Researcher: The target is the catalytic domain of a bacterial integrase-type protein, and the site is a mostly helical surface with a short stretch of strand.

The target sequence: MKTVAASLRRQGLRAKASRRFRPVSYRKHGLPVSENLLKQDFYASGPNQKWVGDITYLRTGEGWLYLAVVIDLWSRSVIGWSMSSRMTAQLACDALQMALWRRKCPENVIVHTDRGGQYCSTDYQSLLKRHNLRGSMSARGCCYDNACAESFFHTLKVECIHGEDFVSREIMRTAVFNYIECDYNRWRRHSACGGLSPEQFENQSLA

The starting minibinder, 67 residues long: MSERERRRRKIFRLVRFILDYALRRGGDDEETMVNLTKLMLKSSGFSDDEIEFAARVMRRLVRRYRQ

Folding the sequences together gives this model.
């Protein structure tokens, strides 16, 4: 089923990339945006100092599945994730809530994202405030601040998704869950972690 | 077997994974385990009824493990 996406490509109306990358939500949503507290400083000396949130699109035979993640810059661990057929504020909130519960609700964490409408929503901002988190957003058009999340999405697409046929959202959801929790976090080695996986790095640093 | 049984088996596997993960990291309280279960199943596309079933299963497992 490709009727809507294929129609947009053929008509030339707002190329699919333009529609998705057009900063309409930044300019037109009118919601307050947070300052950039990260400022390209990705270093973290311990857990729960700097988290990055981002959202990507996963193609299935049933249409798009949206994946939001929260990554701890200390260990590169994916500590929160959520998936939905809709790009909503709840998608972002569920990923953040998972991270909060997995990390026992730490306070004063810098939570960095882009300026997407999901992250500027009242629901998301209220969640940050209730847990005393420090919201941070990149400058318009700046891609350097989210490099960690983009690296994860690239790795997911290359290692888990590329070359496979995902006919349904259910199959994609299962594959993404298994990749994040059973592969990436446990076994995917990173030079930023001294050649250890996120779980190995955290275990070594806490022992 | 029936589709319902296959989905229940998938639910049990996910609940077991979450429990084993939490125990490897020092455990967590019952309410947090239940809440994580609900979020992970929601993101995995399960219905509200299936999510509540999984929550009950997680509560029973946490309580039995701590006895």
């Amino acid at each position: 089923m490709k009727t809507v996406a294929a129609s947009l490509r053929r008509q030339g109306l707002r190329a699919k990339a333009s529609r998705r990358f057009r900063p309409v939500s930044y300019r037109k949503h009118g919601l307050p945006v947070s300052e950039n507290l990260l400022k390209q400083d990705f270093y973290a000396s311990g857990p729960n100092q700097k988290w990055v949130g981002d959202i990507t699109y996963l193609r299935t035979g049933e249409g798009w599945l949206y994946l939001a993640v929260v990554i701890d810059l200390w260990s590169r661990s994916v500590i929160g994730w959520s998936m939905s057929s809709r790009m909503t504020a709840q998608l972002a909130c569920d990923a953040l809530q998972m991270a909060l519960w997995r990390r026992k609700c730490p306070e004063n964490v810098i939570v960095h994202t882009d300026r997407g409408g999901q992250y500027c929503s009242t629901d998301y901002q209220s969640l940050l405030k209730r847990h005393n988190l420090r919201g941070s957003m990149s400058a318009r058009g700046c891609c350097y601040d989210n490099a960690c999340a983009e690296s994860f999405f690239h790795t997911l697409k290359v290692e888990c998704i590329h070359g496979e046929d995902f006919v349904s959202r259910e199959i994609m959801r299962t594959a993404v869950f298994n990749y994040i929790e059973c592969d990436y976090n446990r076994w995917r080695r990173h030079s930023a972690c001294g050649g250890l996986s996120p779980e190995q790095f955290e275990n070594q640093s806490l022992a | 077997m029936s589709e319902r049984e296959r989905r229940r088996r998938k639910i049990f596997r996910l609940v077991r994974f979450i429990l084993d993960y939490a125990l490897r990291r020092g455990g967590d309280d019952e309410e947090t385990m239940v809440n994580l279960t609900k979020l992970m199943l929601k993101s995995s596309g399960f219905s509200d009824d299936e999510i509540e079933f999984a929550a009950r299963v997680m509560r029973r497992l946490v309580r039995r493990y701590r006895q």

Modeller: All the structures and binding outcomes here come from computation, not measurement. Each round changes the incumbent, the best binder so far, and is judged against it.

Researcher: In the binder's first helix, Arg7 forms a salt bridge with target Glu170. Does Arg7Asn improve, impair or maintain binding?

Modeller: It likely impairs it severely, so the start stays. No reliable pose emerges, but short, neutral asparagine presumably cannot replace the charge pair.

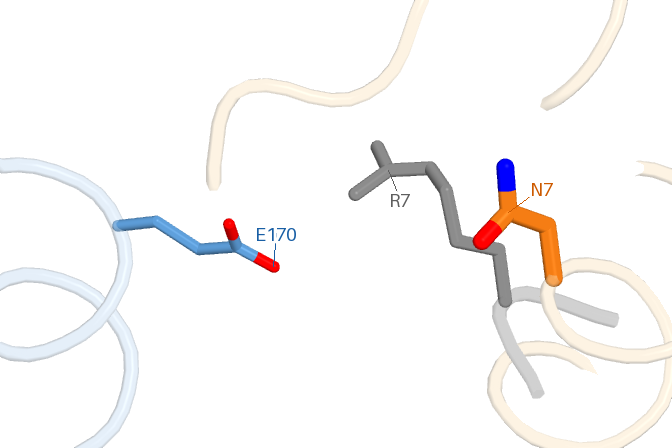
Arg7Asn near target Glu170, with the old side chain gray, the new one orange and target residues blue. In every panel, a dashed line is a polar contact in that particular model; the text follows the consensus of the predictions, so the two can differ.

Researcher: Binder Lys10 pairs with target Glu170 and hydrogen-bonds to Thr174, while Asn35, in the binder's second helix, rests on target Trp101. Would Lys10Ser + Asn35Ile disrupt binding?

Modeller: Yes, predicted binding falls sharply, with no dependable pose. Losing the lysine's charge may matter, though either change could be responsible.

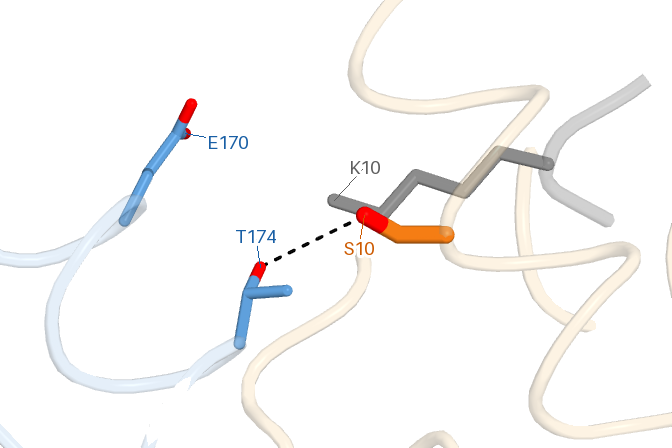
Lys10Ser beside target Glu170 and Thr174.

Researcher: Lys42, in the binder's second helix, makes a salt bridge with target Asp94. Good or bad for binding: Lys42Phe?

Modeller: Very bad, by prediction. The binder cannot be placed with confidence, plausibly because an aromatic ring offers the aspartate no countercharge.

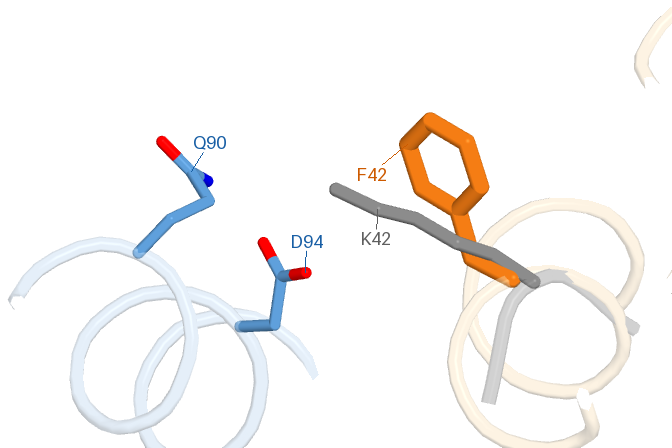
Lys42Phe, laid onto the incumbent's pose, near target Gln90 and Asp94.

Researcher: Binder Glu5, in the first helix, has no consistent partner, and Asn35 lies against target Trp101. What is your estimate for Glu5Arg + Asn35Gly?

Modeller: It likely maintains binding, and the incumbent stays. Arg5 finds no steady partner either, and Gly35 only grazes the tryptophan, suggesting that the asparagine's packing is dispensable.

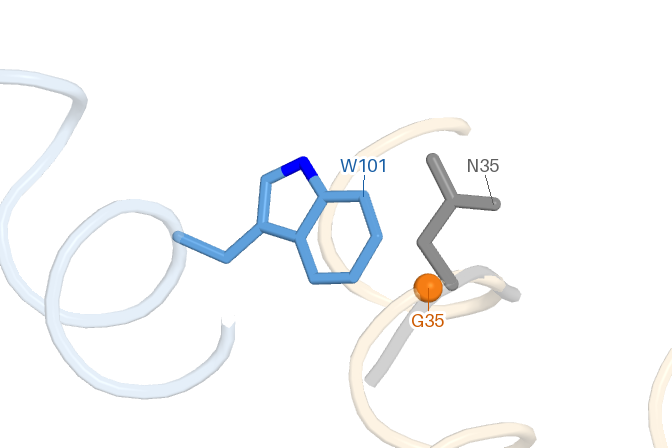
Asn35Gly beside target Trp101.

Researcher: Phe17, in the binder's first helix, sits against target Phe177, Glu181 and Cys182. Binder Gly45, in a loop, brushes target Arg173. Would Phe17Asn + Gly45Gln disrupt binding?

Modeller: Yes, a large loss is predicted, and no trustworthy pose remains. Removing hydrophobic packing could explain it, as could replacing a flexible loop glycine.

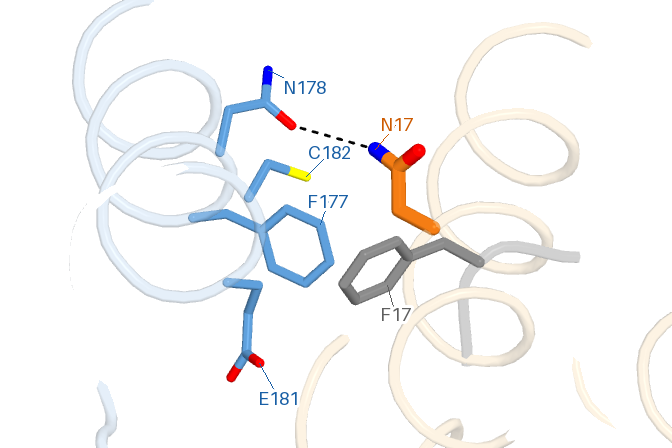
Phe17Asn among target Phe177, Asn178, Glu181 and Cys182.

Researcher: Tyr21, in the binder's first helix, leans on target Arg102 and hydrogen-bonds to it. Is Tyr21Leu good or bad?

Modeller: Good: predicted binding improves, making this the incumbent. Leu21 lies against target Glu181. Binder Met40 gains packing with target Phe177, and binder Ser43 with target Met83, while binder Arg25 loses its salt bridge to target Glu202 and nears Arg102. A nonpolar side chain here may let the helices settle better.

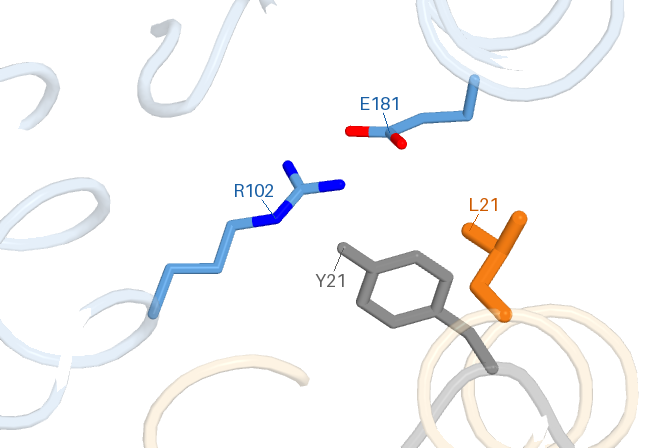
Tyr21Leu with target Arg102 and Glu181.

Researcher: Ser44, in the binder's second helix, only skims target Trp81, Arg173 and Phe177. Does Ser44Leu improve, impair or maintain binding?

Modeller: It likely improves it, and is carried forward. Leu44 nestles against target Arg173 and Phe177, although binder Met40 loses contact with that ring. Leucine probably fills hydrophobic space that serine leaves open.

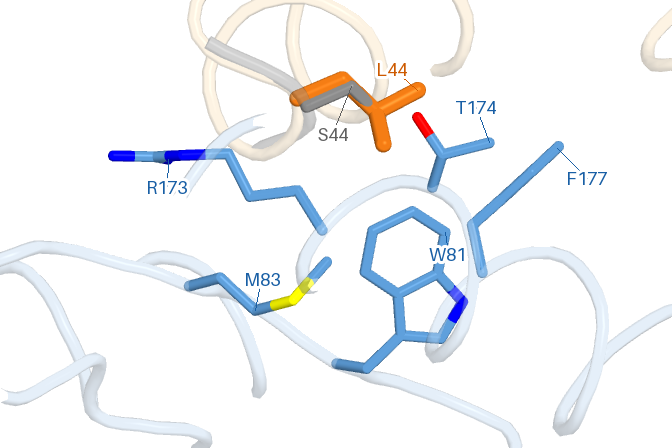
Ser44Leu among target Trp81, Met83, Arg173, Thr174 and Phe177.

Researcher: Binder Arg7 pairs with target Glu170, and Met40, in the second helix, contacts target Trp81 and Met98. Would Arg7Glu + Met40Arg disrupt binding?

Modeller: Yes, modelled binding is far worse, without a credible pose. Repulsion from the target glutamate and burial of arginine among hydrophobic residues are both plausible causes.

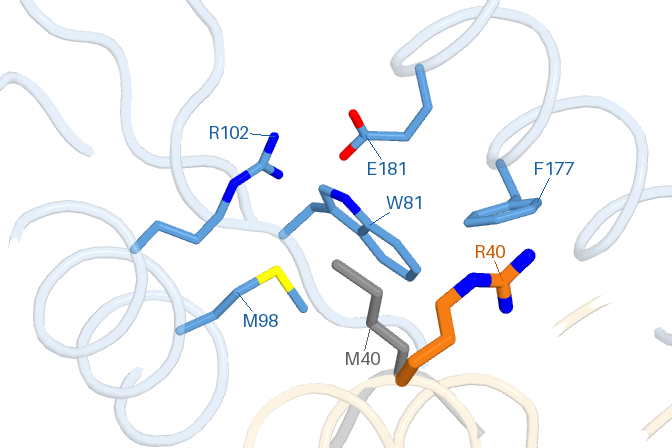
Met40Arg, laid onto the incumbent's pose, near target Trp81, Met98 and Phe177.

Researcher: Binder Leu21 touches target Glu181. Ser43, in the second helix, fits against the target strand at Trp81, Ser82 and Met83, hydrogen-bonding to the Met83 backbone and, through its own backbone, to target Arg173. Good or bad: Leu21Arg + Ser43Ile?

Modeller: Bad, by a wide predicted margin. Ile43 keeps the packing but loses the bond to Met83. Arg21 pairs with target Glu199 while pressing against the positive Arg186, and binder Lys10 and Arg24 lose their salt bridges. Either change could be at fault.

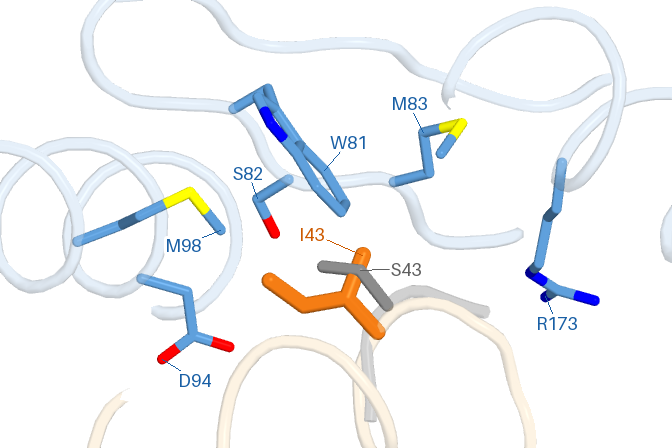
Ser43Ile beside target Trp81, Ser82, Met83 and Arg173.

Researcher: Binder Phe17 still meets target Phe177, Glu181 and Cys182, with Leu21 also on that glutamate. What is your estimate for Phe17Ile + Leu21Phe?

Modeller: It likely maintains binding, so the incumbent holds. Ile17 retains only target Phe177, while Phe21 reaches target Arg102 and Glu181. Binder Ile18 also meets Phe177, and binder Lys10 hydrogen-bonds to target Thr174. These gains may offset the lost ring.

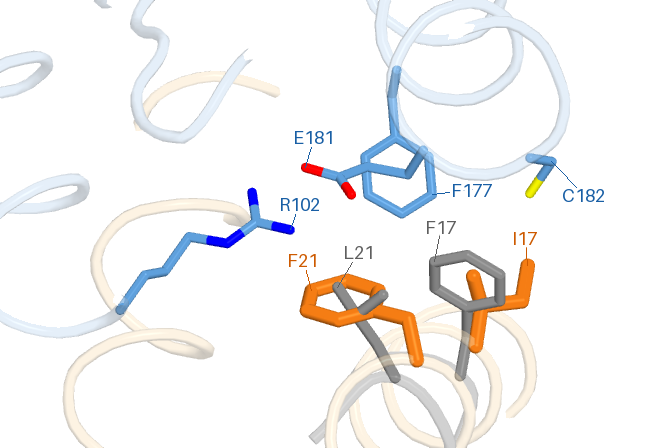
Phe17Ile + Leu21Phe with target Arg102, Phe177, Glu181 and Cys182.

Researcher: Leu39, in the binder's second helix, lies against target Asp94, Gln97, Met98 and Trp101, and binder Ser43 bonds to the strand. Would Leu39Met + Ser43Val disrupt binding?

Modeller: Yes, predicted binding drops steeply. Met39 keeps the same partners, but Val43 loses the hydrogen bond to target Met83, and binder Leu36 leaves target Met98. The parallel with isoleucine points to the serine's importance, though neither round isolates it.

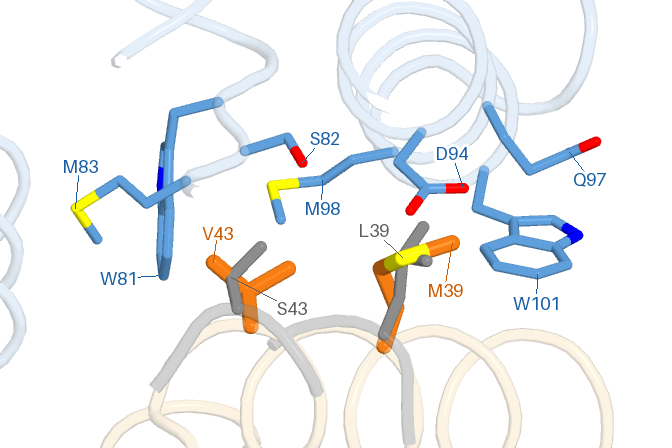
Leu39Met + Ser43Val near target Trp81, Met83, Met98 and Trp101.

Researcher: Binder Lys10 pairs with target Glu170, and Asp28, in the binder's loop, makes glancing contact with target Lys104. Good or bad: Lys10Arg + Asp28Leu?

Modeller: Neither, by prediction, so it is not kept. Arg10 preserves the salt bridge and hydrogen-bonds to target Thr174, Leu28 rests on target Lys104, and binder Leu36 loses target Trp101. Either positive side chain seems to serve at position 10.

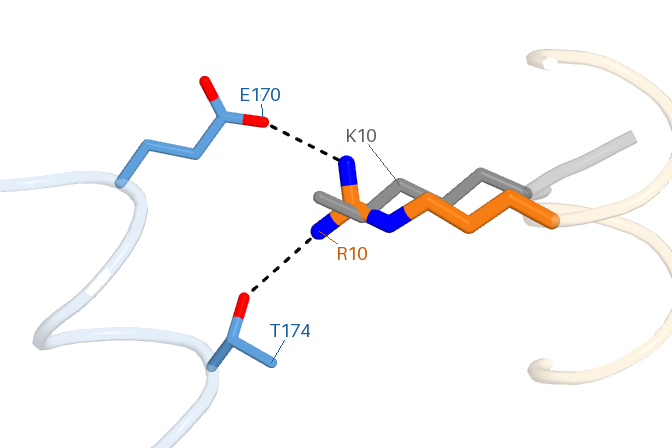
Lys10Arg beside target Glu170 and Thr174.

Researcher: With binder Phe17 on target Phe177, Glu181 and Cys182, and binder Ser43 on the strand, does Phe17Tyr + Ser43Glu improve, impair or maintain binding?

Modeller: It likely impairs it greatly. Tyr17 loses target Glu181. Glu43 keeps the bond to target Met83 and adds one to Ser82, but sits near the negative Asp94. Binder Thr32, Leu36 and Leu39 all lose some packing. Position 43 may need a small, neutral side chain as well as a hydrogen bond, though the tyrosine could share the blame.

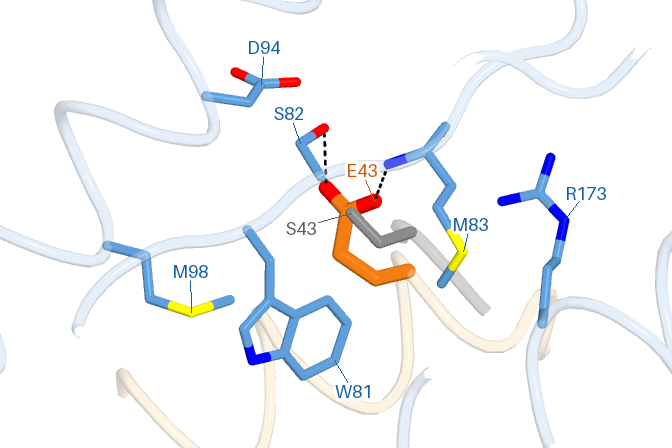
Ser43Glu beside target Ser82, Met83 and Asp94.

Researcher: Arg25, ending the binder's first helix, sits near the like-charged target Arg102. Binder Gly27, in the loop, hardly reaches target Lys104. Would Arg25Glu + Gly27Gln disrupt binding?

Modeller: No, it enhances predicted binding and becomes the incumbent. Glu25 forms a salt bridge with target Arg102, despite nearby Glu181. Gln27 hydrogen-bonds to the backbone of target Trp101, and the backbone of binder Gly26 to target Lys104, while binder Arg24 loses packing with target Arg186. Turning repulsion into attraction and anchoring the loop may both help.

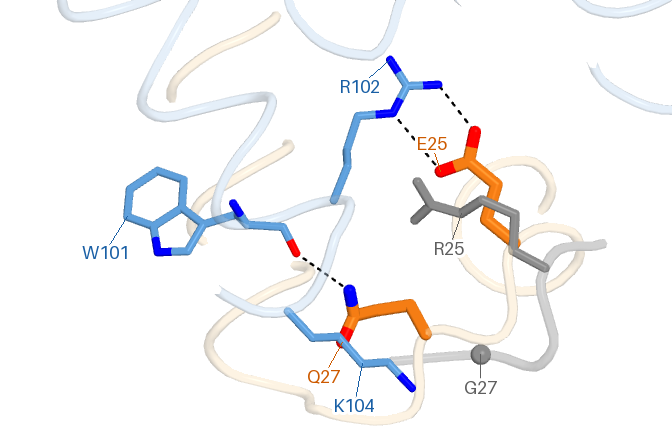
Arg25Glu + Gly27Gln with target Trp101, Arg102 and Lys104.

Researcher: Asp20, in the binder's first helix, forms a salt bridge with target Arg186. Good or bad: Asp20Trp?

Modeller: Neither: expected binding is about the same, and the incumbent stays. Trp20 lies against that arginine, so packing may compensate for the lost charge pair.

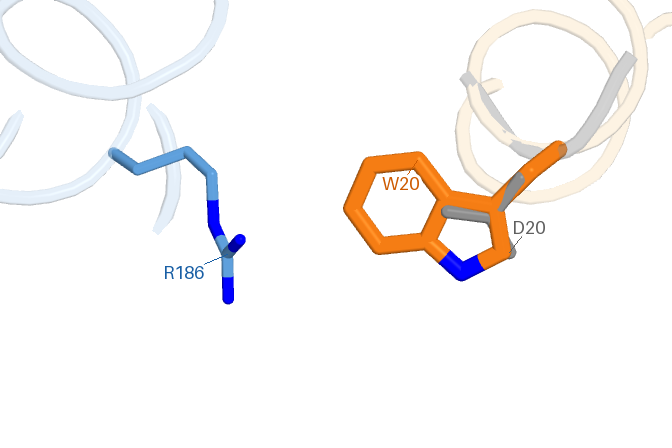
Asp20Trp beside target Arg186.

Researcher: Which design is best overall?

Modeller: The one carrying Tyr21Leu + Arg25Glu + Gly27Gln + Ser44Leu. Its predicted binding is far better than the start's, and its interface is modelled with confidence.

Its sequence: MSERERRRRKIFRLVRFILDLALREGQDDEETMVNLTKLMLKSLGFSDDEIEFAARVMRRLVRRYRQ

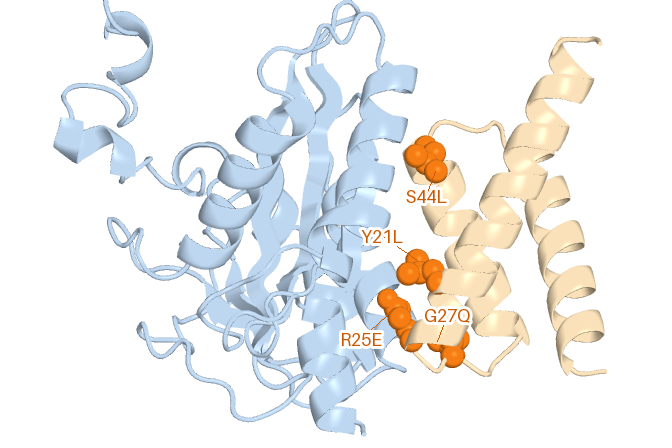
The final complex, with the target pale blue, the binder pale orange and side chains that differ from the start as orange spheres.

Researcher: What does this target want from a binder?

Modeller: The predictions favor a hydrophobic core: binder Leu14, Phe17 and Leu44 around target Phe177, binder Leu36 and Leu39 on target Met98 and Trp101, and binder Met40 on target Trp81 and Met98. They prefer leucine to tyrosine at binder position 21, and a small, hydrogen-bonding serine at 43.

Around that core they favor complementary charges: positive at binder positions 7 and 10 for target Glu170, and at 42 for target Asp94. They also favor glutamate at 25, facing target Arg102, together with glutamine at 27. Positions 5, 20, 28 and 35 look more tolerant.

They argue against removing the positive charge at 7 or 42. Less certainly, since those changes come in pairs, they disfavor serine at 10, asparagine at 17, arginine at 21 or 40, and larger side chains at 43.